The target is an ArsR/SmtB family transcription factor from Micrococcales.

Target sequence: MDMPAALFAARSLDSDHDLVPLVAVFNALGHKHRLSILRALLQAAEPLSVPELRVLVSGPATVLEHLKTLKAAGFVEIVGQGRASKWQVVPGSLDRAATLIASDGRQIPETAV

Starting antibody Fv, with VH and VL each numbered sequentially: VH: QVQLVQSGAEVKKPGSSVKVSCKASGGSLRRSLVSWVRQAPGQGLEWMGWITQLTGNTNYAQKFQGRVIITADESSNTAYMELNSLKSEDTAVYYCAKTTVKEEYDSDGDYYEIDIIWGQGTMVTVSS VL: DIVLTQTPLSLPVSLGDQASISCRSSQSLLDSDGNTNLHWYLQKPGQSPKLLIYKVSNRHSGVPDRFSGSGSGTDFTLKISRVEAEDLGVYFCSQIGYAYRITFGAGTKLELK

Folding the sequences together gives this model.
Amino acid sequence: MDMPAALFAARSLDSDHDLVPLVAVFNALGHKHRLSILRALLQAAEPLSVPELRVLVSGPATVLEHLKTLKAAGFVEIVGQGRASKWQVVPGSLDRAATLIASDGRQIPETAV
Amino acid sequence: QVQLVQSGAEVKKPGSSVKVSCKASGGSLRRSLVSWVRQAPGQGLEWMGWITQLTGNTNYAQKFQGRVIITADESSNTAYMELNSLKSEDTAVYYCAKTTVKEEYDSDGDYYEIDIIWGQGTMVTVSS
Amino acid sequence: DIVLTQTPLSLPVSLGDQASISCRSSQSLLDSDGNTNLHWYLQKPGQSPKLLIYKVSNRHSGVPDRFSGSGSGTDFTLKISRVEAEDLGVYFCSQIGYAYRITFGAGTKLELK
């Protein structure tokens, strides 16, 4: 993918190794309905079932498929067993994704604290 | 048990606005869909729109698009419906209705139960 | 929007009769997850509507088993096996479907002959 003008101020994305995790993040999060599901899970501050998400999320009948996509990328997880299972955001997953987006992998501490 | 208590009856002049409140007690609106439905005298039910309080998403019936504003306030556990530019044909009882989901493992082809609770209704009369 | 057509609009009965009310939608109510969000309400004079049947055939808590719902796709039926006095009033079908817009049938008034 060519570097768009908006990204030339960011650190270089020089190799396929650096791009693979970043592409996975954008693939998982680059959907209105998946972002709506994540928002609902974060706002609820508790695990939610598929039927609960269907009530709370404006959009698709395919909530479960979106949850599976988010799970495969490490953003959500199942809690509980069998029919009682619910979904929640994996702790720290969004923070790790934000760090990946903001850096080229060569971090220098902001201060010598 | 959850109850929805709506604000009192109102008499309005054409061209004015009305804002009806719907306060939940015994339970939260947070994980629910709140719909607004009106019923003109002797007529059927007419959906106006809904809000999901947790996400802030709204959806309005086309007939009311541009005239209706549905909001919710988490701190007071209250939903609101404002209807602008009132006309005599807007004379109706206005209901709020709350949809929630309970988990259900043995439902027919589905594993959740739906519960829908209606407020008592608010009569709005628009007359010159 | 999806149009729901109820028939009949008025249904005179004697107590103990079987009653049958039809609701037909302008398009299929089956969503991509296999769910059909068609509901039935009873509104008694001077009261708010009350849920009877959710998702075609599921009786809401406290609804007598003389009420049953059936149907699929575009054609749905509410049946009352033996009408009692407390069953009199106006019955509505409703759907929440494509793009989560809600519509109602015009209602069926169940009344004594």

All structures and binding outcomes described here are computed, not measured.

Problem: With the starting Fv as the reference, what is the effect of VH L54→F in CDR-H2 together with VH Y112→S in CDR-H3?

Solution: The pair is predicted to be damaging and is dropped. In the reference, VH L54 rests against target Q43, A44 and L56, and VH Y112 against target P51. The variant cannot be placed reliably, and the effect of enlarging one side chain cannot be separated from that of shrinking the other.

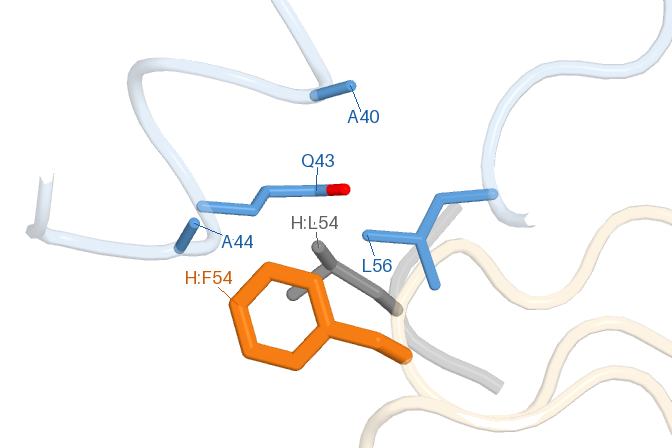
VH L54→F, with the old side chain in gray, the new one in orange, and target A40, Q43, A44 and L56 in blue. Dashes in these pictures mark polar contacts in a single prediction; the description keeps to bonds found in a majority of the models.

Problem: How does VH R31→P in CDR-H1 fare?

Solution: It is predicted to destabilize the complex, so arginine stays. VH R31 forms salt bridges with target E46 and E52, though it also lies near the like-charged target K86. The variant's binding mode is uncertain, but proline removes the charge and restricts the backbone, and either could matter.

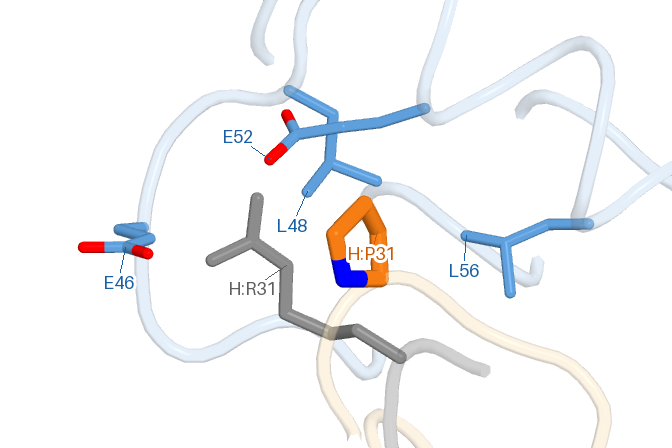
VH R31→P beside target E46, L48, E52 and L56.

Problem: What follows from VH L33→V, also in CDR-H1?

Solution: The change is predicted to be deleterious and is not kept. VH L33 only grazes target V55, and there is no dependable model of the variant complex, so the contacts do not explain the result.

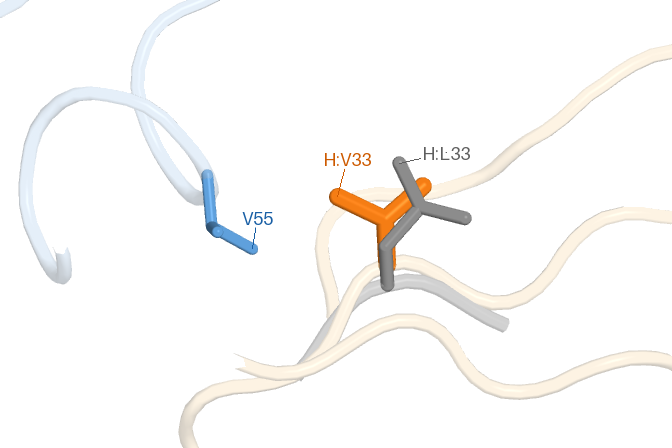
VH L33→V near target V55.

Problem: What happens when VH D110→L in CDR-H3 accompanies VL Y100→N in CDR-L3?

Solution: This variant is predicted to be highly advantageous and becomes the reference. VH D110 has no lasting contact, whereas VH L110 lies against target A84 and hydrogen-bonds through its backbone to target R83. VL Y100 sits against target S58 and G59 and hydrogen-bonds to the backbone of G59 and P60, all of which VL N100 merely brushes.

The Fv also shifts. VH Y112 reaches target S49, while VH T55 loses its hydrogen bond to target L56, and VH N57 and Y105 leave target S58 and R83, respectively. Leucine plausibly suits the nonpolar alanine better than aspartate does, but neither change can take the credit alone.

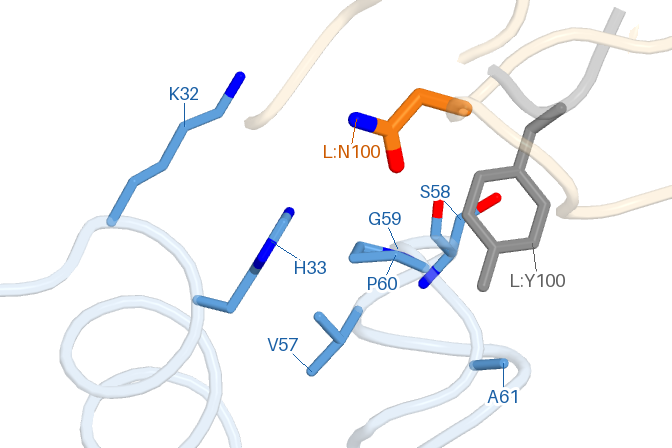
VL Y100→N with nearby target residues, including S58, G59, P60 and A61.

Problem: How does VH R31→V, combined with VH V101→H in CDR-H3, compare with the reference?

Solution: The combination is predicted to be severely damaging, and the reference stands. Valine cannot reproduce the salt bridges from VH R31 to target E46 and E52, and histidine puts a larger, polar ring where VH V101 meets target P51 and E52. Both explanations are inferences, since the variant has no trustworthy placement.

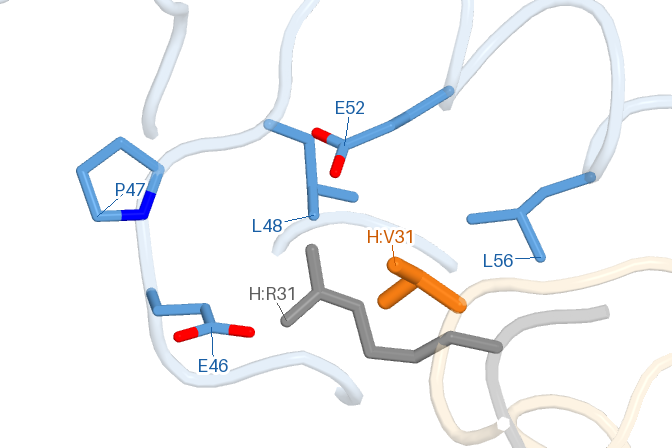
VH R31→V among target E46, P47, L48, E52 and L56.

Problem: What do the neighboring CDR-H3 changes VH L110→W and VH Y111→S do?

Solution: They are predicted to destabilize the complex greatly and are discarded. VH W110 keeps leucine's backbone hydrogen bond and its contact with target A84, and also leans on target R83. However, serine loses the faint contact of VH Y111 with target R83, VH Y112 leaves target S49, and VH E103 comes close to target E52. Lost packing and repulsion between the glutamates may outweigh what tryptophan adds.

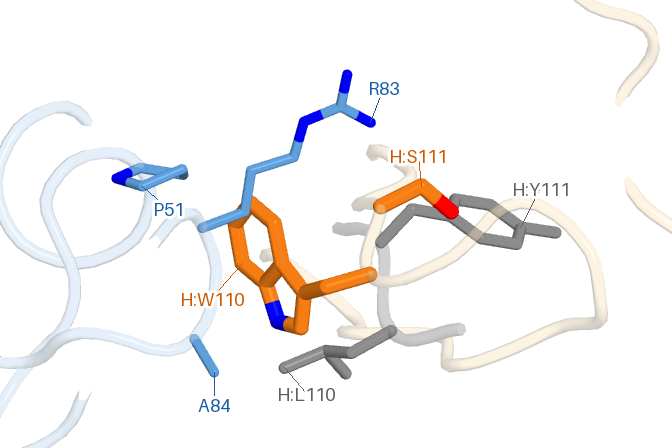
VH L110→W and VH Y111→S with target P51, R83 and A84.

Problem: What is the effect of VH Y112→E alone?

Solution: Glutamate is predicted to be strongly deleterious, so tyrosine remains. VH Y112 covers target S49 and P51 and hydrogen-bonds to the backbone of target R83. No reliable arrangement emerges for the variant, but a flexible, charged side chain is probably a poor substitute for a broad ring against proline.

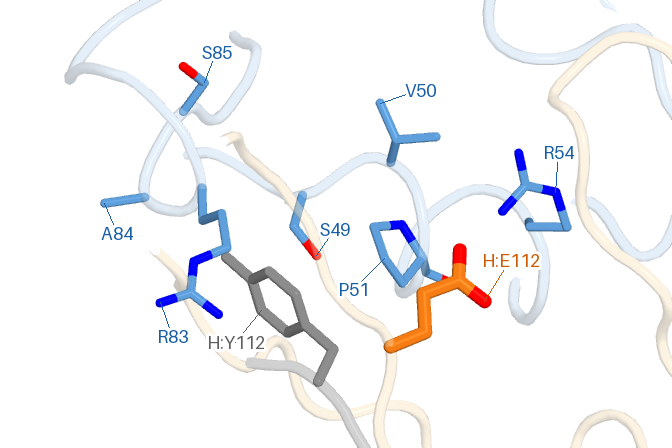
VH Y112→E laid onto the reference pose, near target S49, P51, R83 and A84.

Problem: How does a variant with VH L54→V and VH V101→L fare?

Solution: It is predicted to be very damaging, and neither change is kept. VH L54 nestles among target A40, Q43, A44 and L56, while VH V101 meets target P51 and E52. The new contacts are uncertain. Because both side chains stay aliphatic, size or branching probably matters at one or both sites.

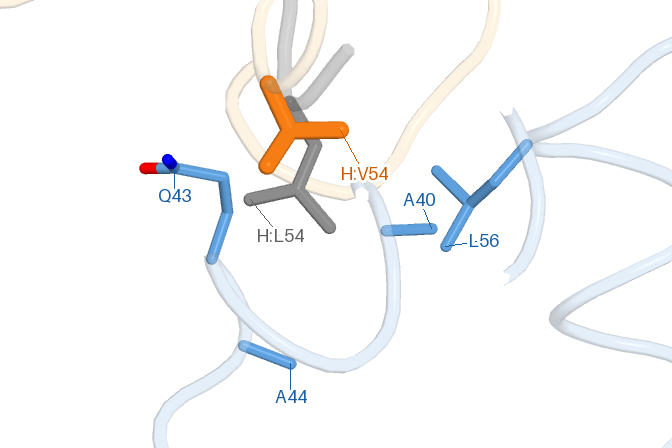
VH L54→V superimposed on the reference pose, with target A40, Q43, A44 and L56.

Problem: What results from VH W50→V in CDR-H2 plus VL S32→N in CDR-L1?

Solution: A large destabilization is predicted, leaving the reference unchanged. Valine loses the contact that VH W50 makes with target S58. VL S32 hydrogen-bonds to the backbone of target A61, whereas VL N32 rests on target T62. VH T55 also leaves target A40. New contacts from VH L33, VL D33 and VL Y98 to target V55, A61 and G59, respectively, apparently do not compensate.

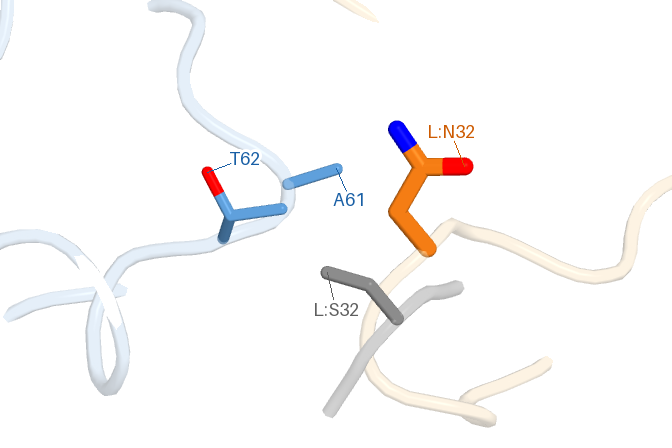
VL S32→N beside target A61 and T62.

Problem: What happens with VH R31→G and, in CDR-L1, VL N35→S?

Solution: The pair is predicted to be highly deleterious and is set aside. Glycine has no side chain to pair with target E46 and E52 as VH R31 does, while VL N35 has only a marginal contact with target R54 to lose. The missing charge is a plausible cause, although the changes are not separated and the variant's position is unresolved.

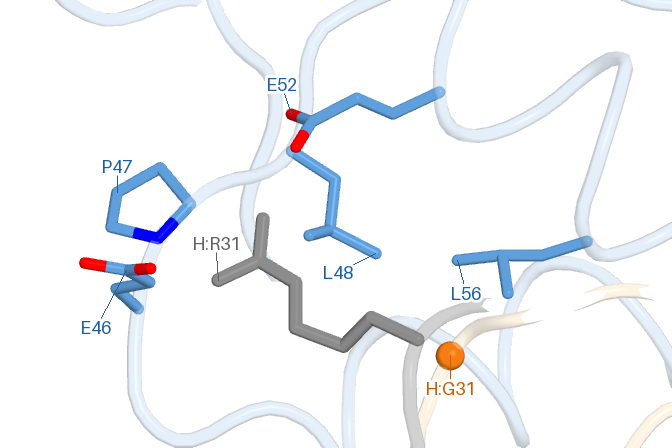
VH R31→G overlaid on the reference pose, near target E46, L48 and E52.

Problem: How do VH D108→F and VH Y112→F, both in CDR-H3, affect the complex?

Solution: Together they are predicted to be neutral, so the reference is retained. VH D108 hydrogen-bonds through its backbone to target R83, which VH F108 hardly reaches. VH F112 gives up tyrosine's contact with target P51 and its hydrogen bond, but lies against target S49, R83, A84 and K86.

Elsewhere, VH Y111 settles on target R83 and VL N100 bonds to the backbone of target R54, while VH L54 leaves target A40 and VH L110 loses its backbone hydrogen bond. Set beside the serine and glutamate variants, this suggests that the ring of VH Y112 matters more than its hydroxyl.

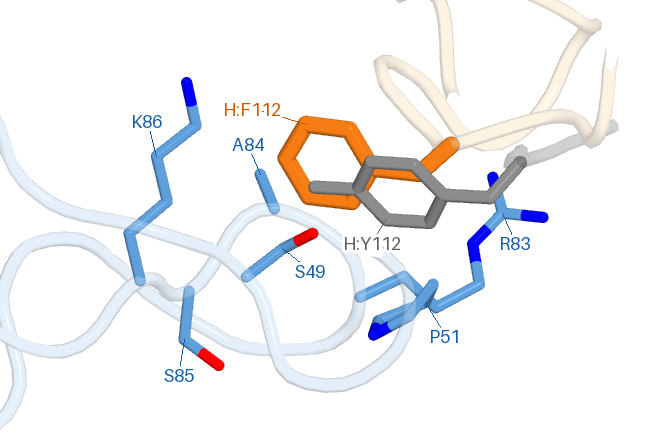
VH Y112→F with target S49, P51, R83, A84, S85 and K86.

Problem: What is the effect of VH R31→K together with VL N37→D in CDR-L1?

Solution: The variant is predicted to be beneficial, and both changes enter the reference. VH K31 preserves the salt bridges to target E46 and E52, without arginine's packing against E46. Neither VL N37 nor VL D37 contacts the target steadily here. VL S32 loses its hydrogen bond to target A61, and VL D33 no longer packs against target R54. These contacts do not account for the gain, but they suggest that lysine supplies the charge this site favors.

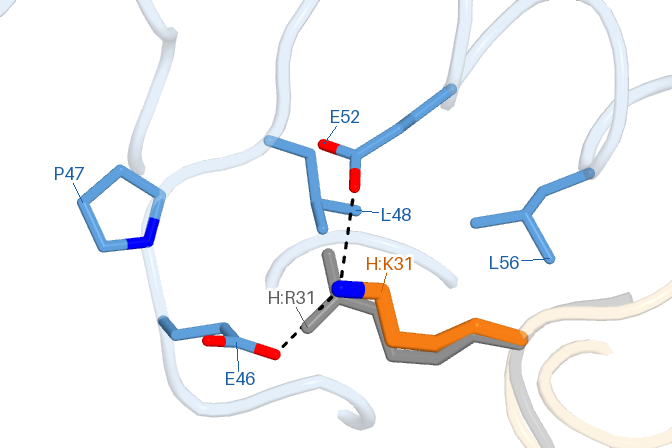
VH R31→K near target E46, P47, L48, E52 and L56.

Problem: How does VH L110→P with VL N35→D compare?

Solution: The pair is predicted to be tolerated, with no clear gain, and is not adopted. VL D35 turns asparagine's glancing contact with target R54 into close packing and a salt bridge. VH P110 stays on target A84 but lacks leucine's backbone hydrogen bond to target R83. VH Y111 gains contact with target R83, and VH Y112 packs against and hydrogen-bonds to target A84, while VH E103 loses a salt bridge to target K86. The gains and losses may cancel.

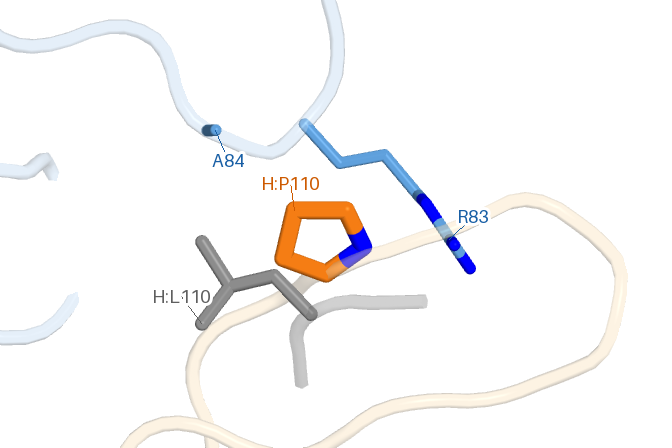
VH L110→P beside target R83 and A84.

Problem: What does VL N35→E do by itself?

Solution: It is predicted to stabilize the complex and joins the reference. VL E35 lies against target R54, which asparagine only skims. Its greater reach and negative charge plausibly suit that arginine, although the two form no modelled salt bridge. VH Y111 and Y112 gain the same contacts with target R83 and A84 as in the preceding variant, while VH E103 loses its salt bridge and VH L110 its backbone hydrogen bond.

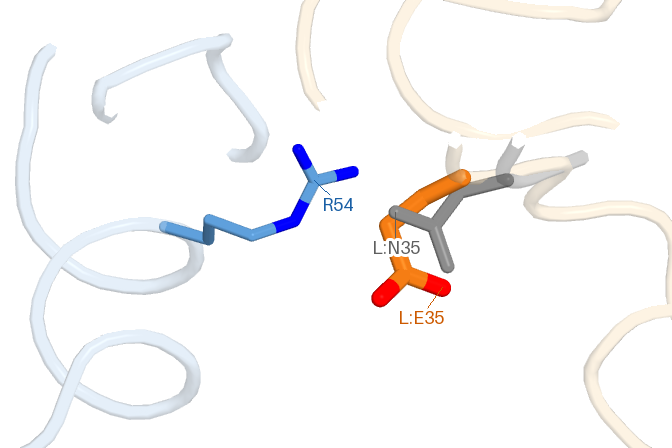
VL N35→E next to target R54.

Problem: What follows when VH L54→F is paired with VL G97→H in CDR-L3?

Solution: The changes are predicted to be severely deleterious and are not carried forward. VH F54 keeps leucine's contacts with target Q43 and L56 but trades target A44 for A40. VL H97 loses glycine's slight contact with target P60. VH R30 also loses a salt bridge to target E46, and VH Y111 leaves target R83. A restored bridge from VH E103 to target K86 and contact between VL D31 and target A61 seem insufficient to offset this.

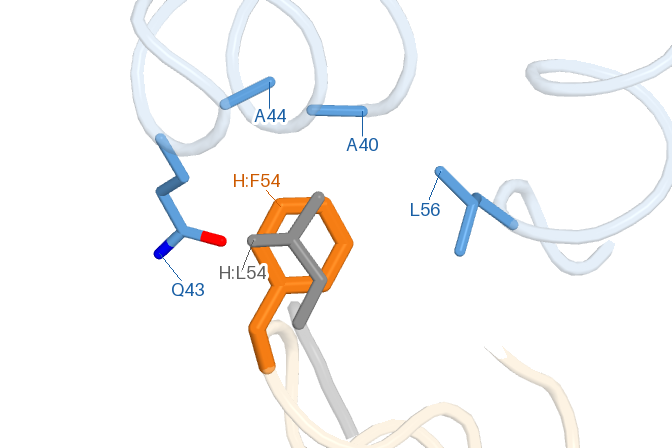
VH L54→F among target A40, Q43, A44 and L56.

Problem: How does VH L54→W fare on its own?

Solution: Tryptophan is predicted to destabilize the complex sharply, so leucine stays. VH L54 fits against target Q43, A44 and L56, and the variant yields no convincing bound arrangement. The indole may be too bulky. The phenylalanine and valine variants are also consistent with a preference for leucine's shape, though each carries a second change.

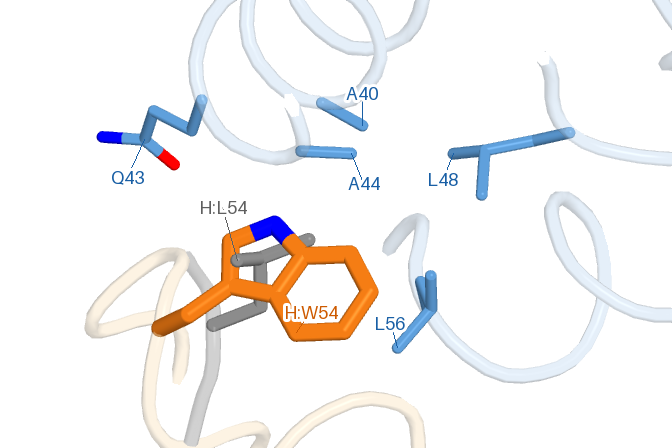
VH L54→W with target A40, Q43, A44, L48 and L56.

The best design overall carries VH R31→K, VH D110→L, VL N35→E, VL N37→D and VL Y100→N. Together these changes are predicted to be highly advantageous relative to the starting Fv, and the interface is modelled with confidence.

Its sequence is: VH: QVQLVQSGAEVKKPGSSVKVSCKASGGSLRKSLVSWVRQAPGQGLEWMGWITQLTGNTNYAQKFQGRVIITADESSNTAYMELNSLKSEDTAVYYCAKTTVKEEYDSDGLYYEIDIIWGQGTMVTVSS VL: DIVLTQTPLSLPVSLGDQASISCRSSQSLLDSDGETDLHWYLQKPGQSPKLLIYKVSNRHSGVPDRFSGSGSGTDFTLKISRVEAEDLGVYFCSQIGYANRITFGAGTKLELK

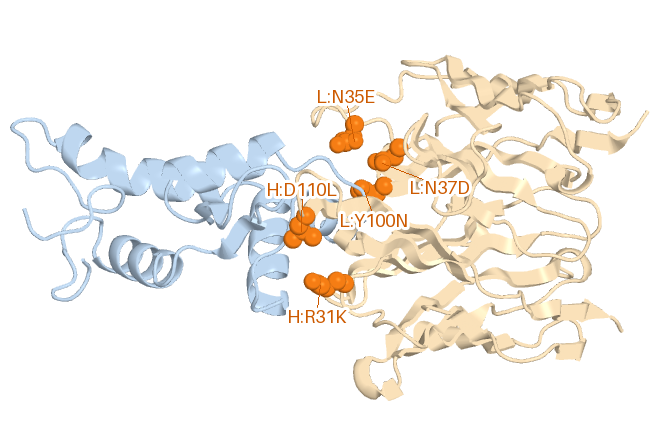
The whole final complex, with the target in pale blue, the binder in pale orange, and side chains that differ from the start as orange spheres.

Against this target, the predictions favor complementary charge at two sites. Target E46 and E52 call for a basic residue at VH position 31, supported by VH R30, which pairs with target E46 and hydrogen-bonds to the backbone of target Q43 and A44. Target R54 suits an acidic CDR-L1: in the best design, VL D31, D33 and D37 form salt bridges with it while VL E35 lies alongside.

Elsewhere, the predictions favor side chains of matching shape. These are leucine at VH 54 against target Q43, A44 and L56, and an aromatic ring at VH 112 near target S49 and A84. Evidence from paired changes also supports keeping VH W50 and VL N100 on target S58, VH V101 on target P51 and E52, VH L110 on target A84, and VH Y111 on target R83.

The predictions argue against removing the positive charge at VH 31, shortening VH L33 to valine, resizing VH L54, or replacing the ring at VH 112 with a small polar or acidic side chain.